# Tuning a minibinder against a DUF5615 family PIN-like protein

The target, a DUF5615 family PIN-like protein from Anaerolineae: MSKVKILLDEDVWVGLAEALRENGYDAISVRALNRMGFSDEEQMAFATADNRTILTHNIQDFAPMVADYFERGIPNSGVIVARQFDKGTLLRRTLTLLKSVTSEEMANTLRFV

The starting design, an 89-residue minibinder: QKETVTEEEFKEASKLINKIKKDPDAYDEFIEKVKSDVEDEEEEAAFYMVIVILKKMADNPSSEEAKKRIKYYSKYILKMLEKLKEFLQ

Predicted starting complex, target first:
């Protein structure tokens, strides 16, 4: 049973990664990894290889992908979809979710904040 | 308002979606209607997962993984059941 590790998609405030790290979570942004411009499928593969749940605002691309992977039996480390909140609300809601789930429970799962 | 799906309701929704799926044109029509009628982006995203859950987990709903997913998505499974019944009437 382990804490969720997070990869922030490029559309997410990069400072959330630092804020999550200050709260004891292993979080990093695709912006910090210079992975902007990769396809969503490539980002999912990278995240899965590093056992990271993707946090994104891009519900339209990631929700169907997680469902498709789940149907096809393609392993993934899950996706958290967040609405466009102000930074404080985003952090608070993300932390609330992360305290309620394990890395194992996020596998092949779509969750919302 | 009811937000917890029973095993019987889950099985009913699974039977109905699999029935529609046997006719690809009807299935496409159903999916397009569901997409056009969603109330918000969260409901739309949840429905992608619910459709798969109904197709994959009906045969083993008592497993711990299935129970957790069914519980988390219960209100959306109930909404999907209503849409399936409406489409098939």
């Amino acid at each position: 049973m382990s804490k969720v590790k997070i990869l922030l998609d490029e559309d997410v405030w990069v400072g959330l990664a630092e804020a999550l790290r200050e709260n004891g979570y292993d979080a990093i942004s695709v912006r910090a990894l210079n992975r902007m411009g990769f396809s969503d499928e490539e980002q999912m593969a990278f995240a899965t290889a590093d056992n990271r749940t993707i946090l994104t605002h891009n519900i339209q691309d990631f929700a169907p992908m997680v469902a498709d992977y789940f149907e096809r039996g393609i392993p993934n480390s899950g996706v958290i979809v967040a609405r466009q909140f102000d930074k404080g609300t985003l952090l608070r809601r993300t932390l609330t979710l992360l305290k309620s789930v394990t890395s194992e429970e996020m596998a092949n799962t779509l969750r919302f904040v | 308002q009811k937000e917890t799906v029973t095993e019987e309701e889950f099985k009913e929704a699974s039977k109905l979606i699999n029935k529609i799926k046997k006719d690809p044109d009807a299935y496409d029509e159903f999916i397009e209607k569901v997409k056009s009628d969603v109330e918000d982006e969260e409901e739309e995203a949840a429905f992608y997962m619910v459709i798969v859950i109904l197709k994959k987990m009906a045969d083993n709903p008592s497993s711990e993984e299935a129970k957790k997913r069914i519980k988390y998505y219960s209100k959306y499974i109930l909404k999907m059941l209503e849409k399936l019944k409406e489409f098939l009437q």

The site spanned a helical stretch of the target, from Ile59 to Glu71, and a loop and strand from Ala107 to Phe112. The binder's helix 3 lay across it, while helix 4 offered hydrogen bonds to the loop and strand.

Every structure and binding outcome here was computed, not measured. All mutations were in the binder, and each design was built from and compared with the best so far, the incumbent.

## 1. Lys56Val

Lys56Val left predicted binding essentially unchanged, and the starting design remained the incumbent. On helix 3, the lysine had rested against target Phe70 and hydrogen-bonded to the backbone of target Glu71. Valine touched both without that bond, suggesting it was dispensable.

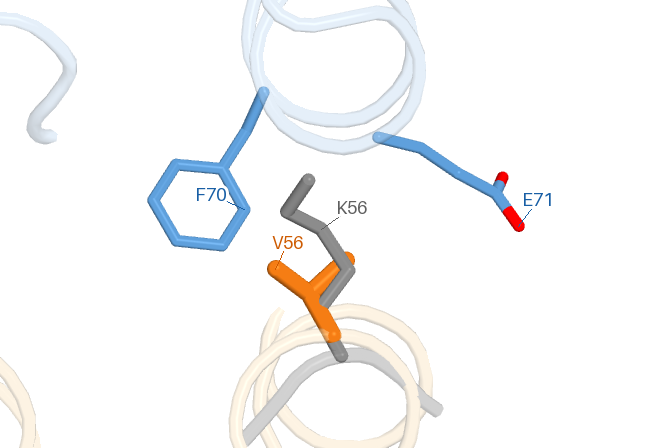
Lys56Val beside target Phe70 and Glu71, with the old side chain gray, the new one orange and target residues blue. These views use one predicted model apiece and draw its polar contacts as dashes; the text follows the consensus of the predictions, so the two can differ.

## 2. Glu41Asn, Ala45Pro, Arg69Val

Together, Glu41Asn, Ala45Pro and Arg69Val brought a predicted loss. Asn41 let go of target Ile59, and Pro45 kept that contact but lost target Phe112. Val69 still met target Phe70, without arginine's hydrogen bonds to target Ala107, Asn108 and Thr109. Those missing bonds, or proline straining helix 3, could have been responsible.

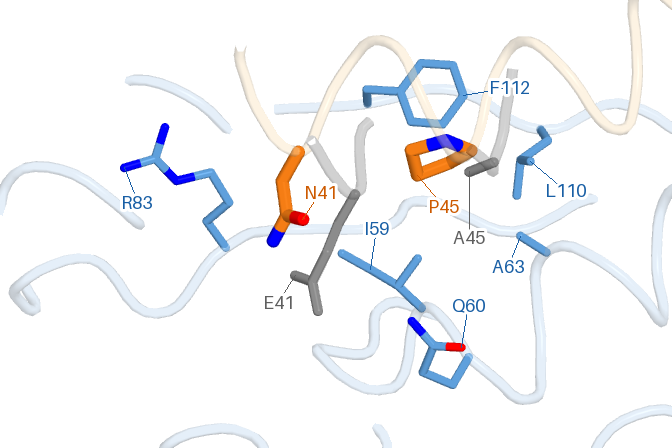
Ala45Pro and Glu41Asn, with target residues including Ile59, Gln60 and Phe112.

## 3. Glu42Asp, Glu44Asp, Val52Leu

Glu42Asp, Glu44Asp and Val52Leu were predicted to be very harmful, leaving no reliable placement for the binder. Glu42 had touched target Phe112, Glu44 had hydrogen-bonded to target Gln60, and Val52 had nestled among target Ala67, Phe70 and Glu71. Aspartate is shorter and less suited to helices, while leucine may have crowded its site.

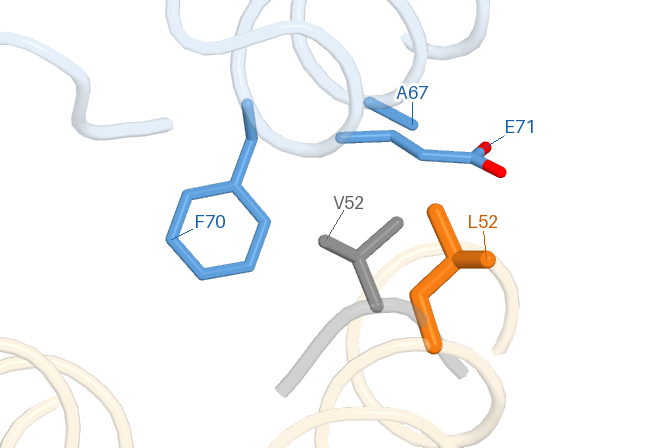
Val52Leu among target Ala67, Phe70 and Glu71.

## 4. Met49Lys, Val52Trp, Arg69Asn

With Met49Lys, Val52Trp and Arg69Asn, the modelled interface deteriorated sharply and the binding arrangement became uncertain. Met49 had lain against target Val66, Ala67, Phe70 and Leu110, nonpolar surroundings ill suited to a charge. Tryptophan added bulk nearby, and asparagine lacked Arg69's reach, so any of the three may have contributed.

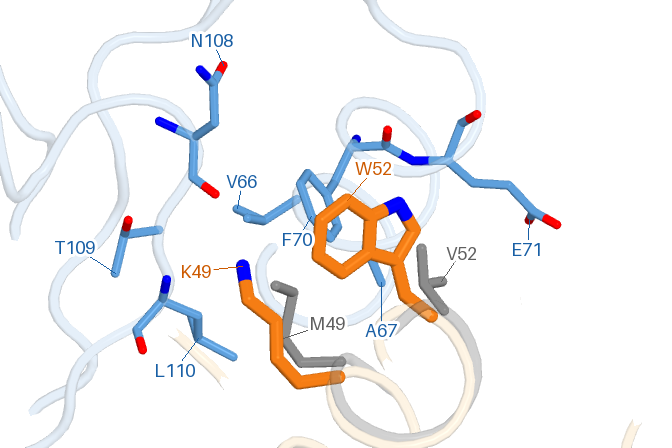
Met49Lys and Val52Trp overlaid on the earlier design's pose, near target Val66, Ala67, Phe70 and Leu110.

## 5. Lys55Glu

Lys55Glu reduced predicted binding. The lysine, on helix 3, had formed a salt bridge with target Glu71. Glutamate put a negative charge beside another, probably turning attraction into repulsion.

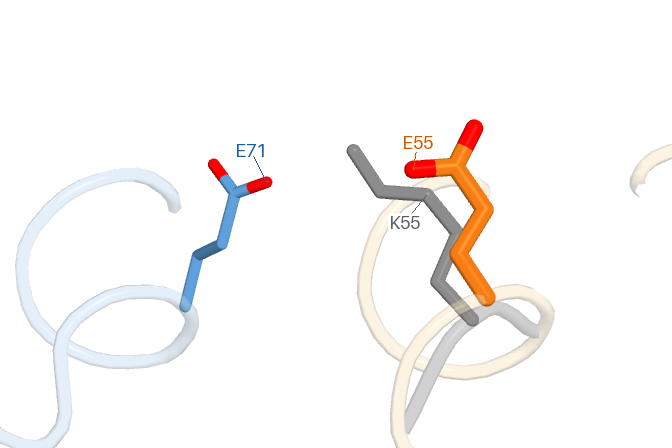
Lys55Glu next to target Glu71.

## 6. Ala45Ser, Ala46Phe, Val52Ile

The combination of Ala45Ser, Ala46Phe and Val52Ile was predicted to destabilize the complex severely, and no dependable model emerged. Both alanines had sat against target Phe112, with Ala45 also meeting target Ile59. A hydroxyl or a large ring may not have suited that nonpolar patch, and isoleucine enlarged position 52 as well.

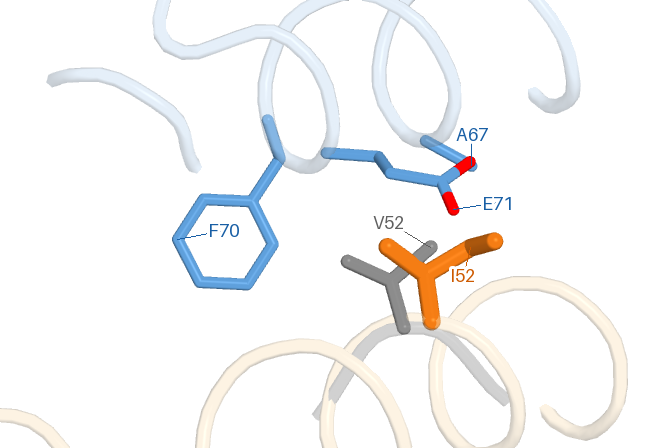
Val52Ile with target Ala67, Phe70 and Glu71.

## 7. Glu41Lys, Ile53Glu, Tyr73Val

A large predicted loss followed Glu41Lys, Ile53Glu and Tyr73Val. Lys41 traded target Ile59 for Gln60. Position 53, which had grazed target Phe70, now formed a salt bridge with target Arg111, while Val73 lost tyrosine's hydrogen bond to the backbone of target Leu110. The binder shifted, pulling its Met49 away from target Val66, Ala67 and Phe70. New charge pairs apparently could not compensate.

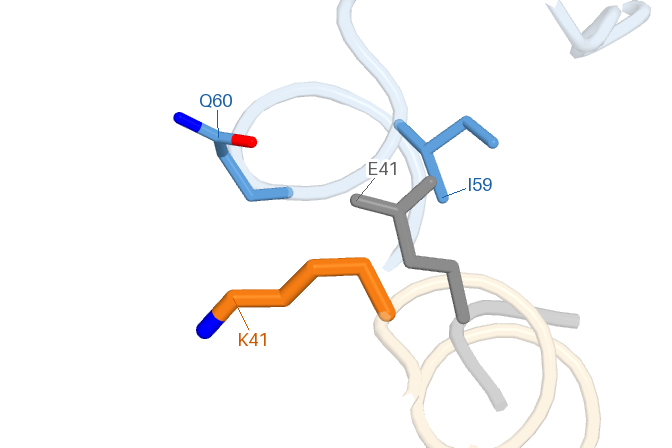
Glu41Lys near target Ile59 and Gln60.

## 8. Glu42Trp, Lys56Asn, Tyr72Glu

Glu42Trp, Lys56Asn and Tyr72Glu greatly reduced predicted binding. Trp42 spread beyond target Phe112 to Ile59, Val81, Ala82 and Arg83. Asn56 kept only target Phe70, and Glu72 replaced a hydrogen bond to target Arg111 with a salt bridge. Meanwhile, binder Met49 lost target Val66 and Phe70, suggesting that gains at the edge came at the centre's expense.

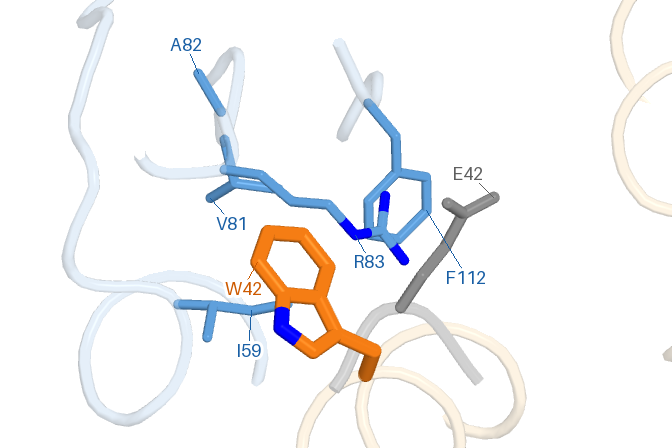
Glu42Trp with target Ile59, Val81, Ala82, Arg83 and Phe112.

## 9. Glu44Asn, Lys56Tyr, Tyr73Leu

The modelled interface deteriorated with Glu44Asn, Lys56Tyr and Tyr73Leu. Each gave up a hydrogen bond: Asn44 to target Gln60, Tyr56 to the backbone of target Glu71, and Leu73 to that of target Leu110. Design 1 had tolerated losing the bond at 56, which made the other losses, or tyrosine's bulk, likelier causes.

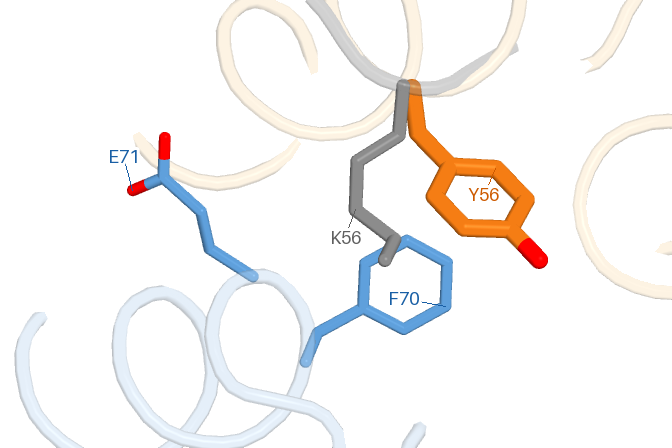
Lys56Tyr beside target Phe70 and Glu71.

## 10. Lys55Leu

Lys55Leu was predicted to be harmful. Leucine gave up the salt bridge to target Glu71 and found no lasting contact in its place. Since a neutral replacement suffered as well as an acidic one, the positive charge itself seemed valuable.

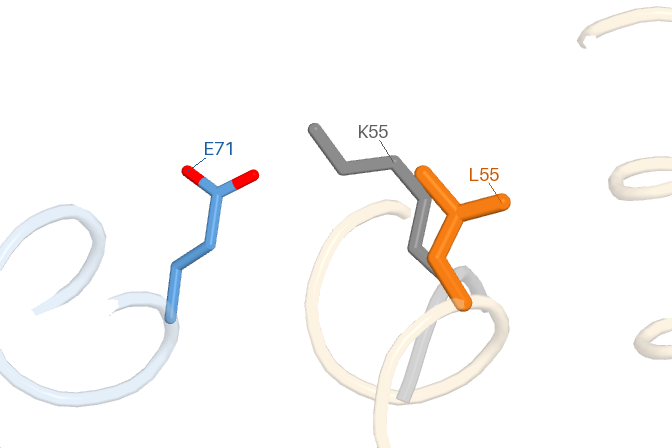
Lys55Leu near target Glu71.

## 11. Glu42Ala

Glu42Ala produced a predicted loss. Alanine still touched target Phe112, so the contacts offered no clear explanation, although a smaller side chain may have covered the ring less well.

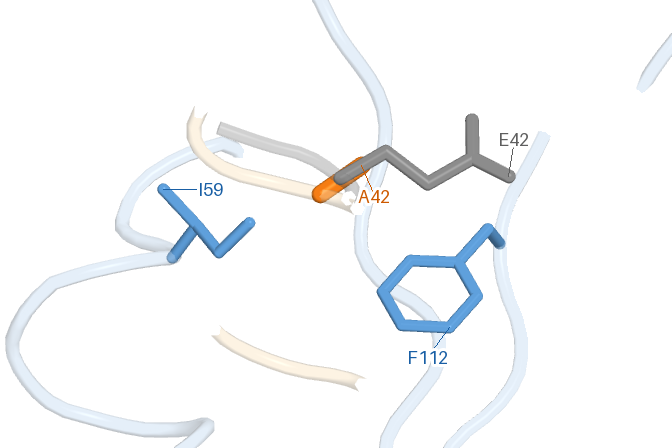
Glu42Ala with target Ile59 and Phe112.

## 12. Ala46Tyr, Lys68Gly, Tyr73Arg

Predicted binding fell steeply with Ala46Tyr, Lys68Gly and Tyr73Arg, and the binder could not be positioned with any certainty. Tyr46 put a large ring where alanine had met target Phe112. Arg73 replaced the tyrosine bonded to target Leu110. Lys68 had only brushed target Glu105, but glycine could have loosened helix 4.

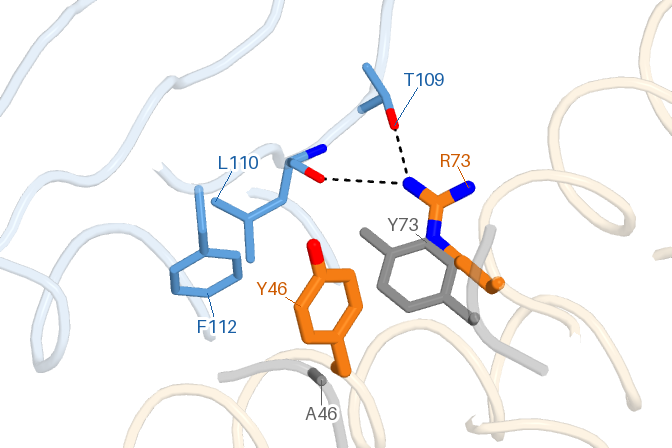
Tyr73Arg and Ala46Tyr near target Thr109, Leu110 and Phe112.

## 13. Tyr48Met

Tyr48Met gave a predicted gain and became the incumbent. The tyrosine, on helix 3, had leaned on target Ala63 and Pro64, whereas methionine made no persistent contact. Elsewhere, binder Ile53 settled against target Phe70 and binder Lys71 paired with target Glu105, though binder Ala46, Met49 and Met57 lost contact with target Phe112, Leu110 and Phe70, respectively. Removing the ring may have let the helix seat better, but the contacts did not establish this.

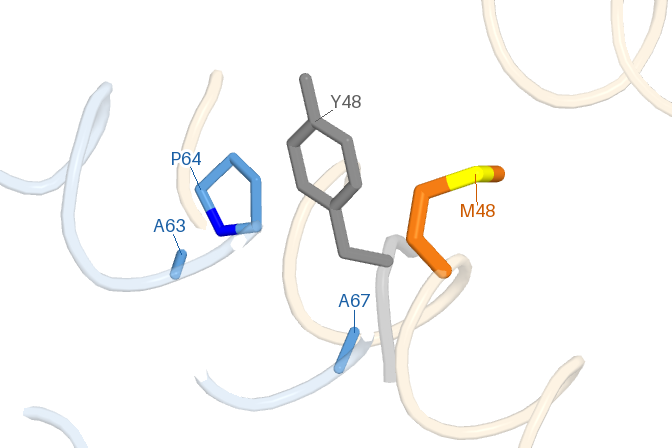
Tyr48Met beside target Ala63, Pro64 and Ala67.

## 14. Ala45Arg, Met57Leu, Glu65Lys

Added to the new incumbent, Ala45Arg, Met57Leu and Glu65Lys were predicted to destabilize the complex badly, leaving its geometry unresolved. Met57 and Glu65 had only skimmed target Phe70. Ala45 had fitted against target Ile59 and Phe112, making the long, charged arginine a plausible culprit, though it was not tested alone.

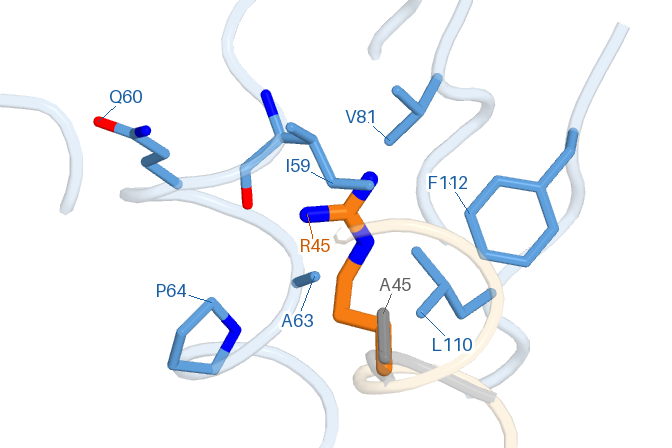
Ala45Arg overlaid on the earlier design's pose, with target residues including Ile59, Val81 and Phe112.

## 15. Ile53Val

Ile53Val was predicted to be harmless, but offered no clear advantage and was not kept. Both branched, nonpolar side chains touched target Phe70 from helix 3, so isoleucine's extra carbon appeared unnecessary.

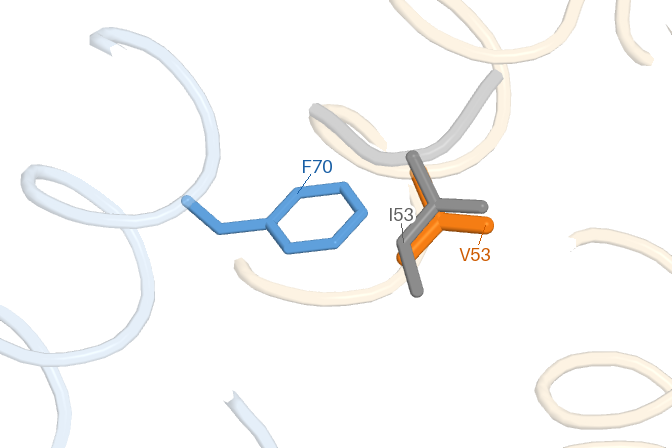
Ile53Val against target Phe70.

## 16. Lys56Val, Asp59Arg, Tyr72Val

The modelled interface improved with Lys56Val, Asp59Arg and Tyr72Val, and all three joined Tyr48Met in the incumbent. Val56 kept the contact with target Phe70. At the end of helix 3, Arg59 hydrogen-bonded to the backbone of target Glu71, where aspartate had made no stable contact.

Tyr72 had touched target Val101, Glu105 and Arg111, hydrogen-bonding to Glu105, whereas valine merely grazed target Thr109 and Arg111. Binder Lys71 lost its salt bridge, but binder Glu65 closed in on target Phe70 and bonded to target Asn108. Lys56Val alone had been neutral in the starting design, hinting at a role for the other two, though neither was isolated.

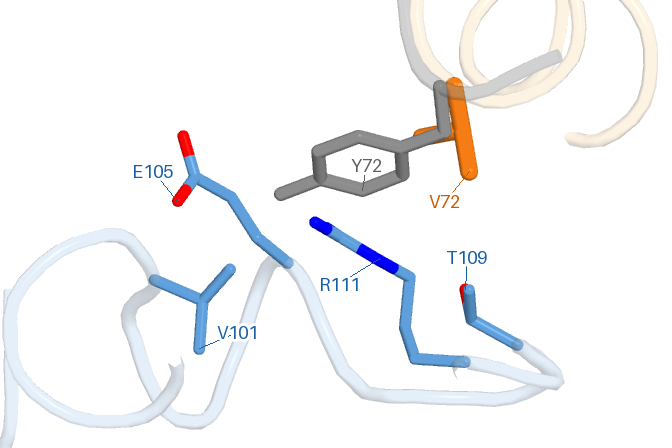
Tyr72Val with target Val101, Glu105, Thr109 and Arg111.

## 17. Lys68Arg

Predicted binding was about the same with Lys68Arg, and the incumbent stayed. This helix 4 position kept its charge and engaged the target with neither side chain, which probably explained the indifference.

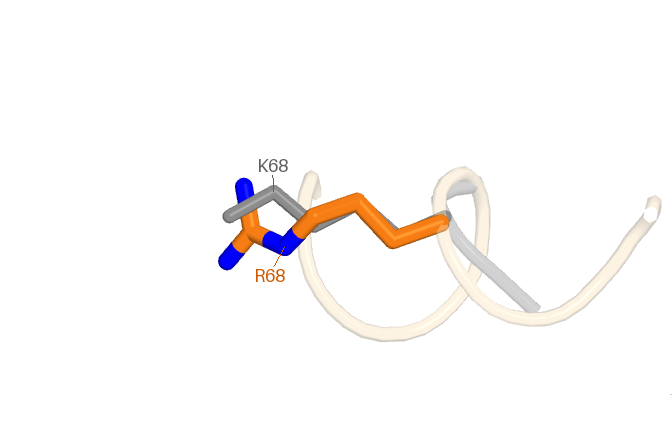
Lys68Arg, with no target residue close enough to be drawn.

## The final design

Design 16 was the best overall, carrying Tyr48Met, Lys56Val, Asp59Arg and Tyr72Val. Its predicted binding was greatly improved over the start, and its interface was modelled with confidence.

Its sequence: QKETVTEEEFKEASKLINKIKKDPDAYDEFIEKVKSDVEDEEEEAAFMMVIVILKVMARNPSSEEAKKRIKVYSKYILKMLEKLKEFLQ

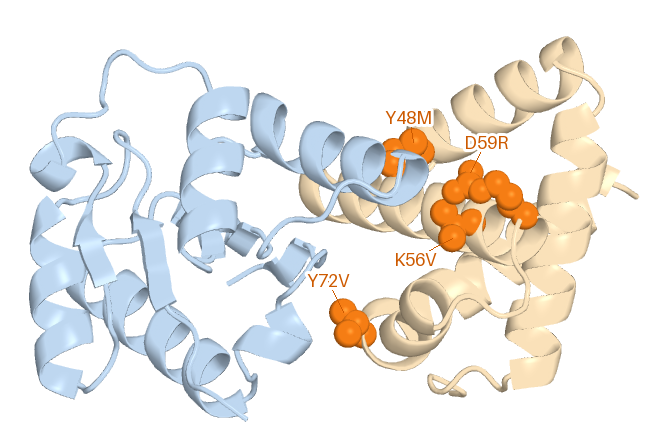
The final complex, with the target pale blue, the binder pale orange and side chains that differ from the start as orange spheres.

## What this target wants

The predictions favored nonpolar side chains around target Phe70: the binder's Met49 and Val52, supported by isoleucine or valine at 53 and valine at 56. At target Ile59 and Phe112, they favored a small Ala45 flanked by Glu41 and Glu42. At binder position 48, methionine beat tyrosine.

Polar contacts framed this core. The clearest preference was for the positive Lys55 opposite target Glu71, whose backbone also received a hydrogen bond from binder Arg59. On helix 4, the best model used Glu65, Arg69 and Tyr73 to hydrogen-bond along target Ala107 to Leu110, alongside a smaller Val72.

The models argued against removing the charge at binder position 55 or trimming Glu42 to alanine. Designs that enlarged 45, 46 or 52, charged 49, or replaced Arg69 or Tyr73 also fared worse, although those mutations always came with others. Extra contacts did not bring a predicted gain when Met49 was pulled off its patch.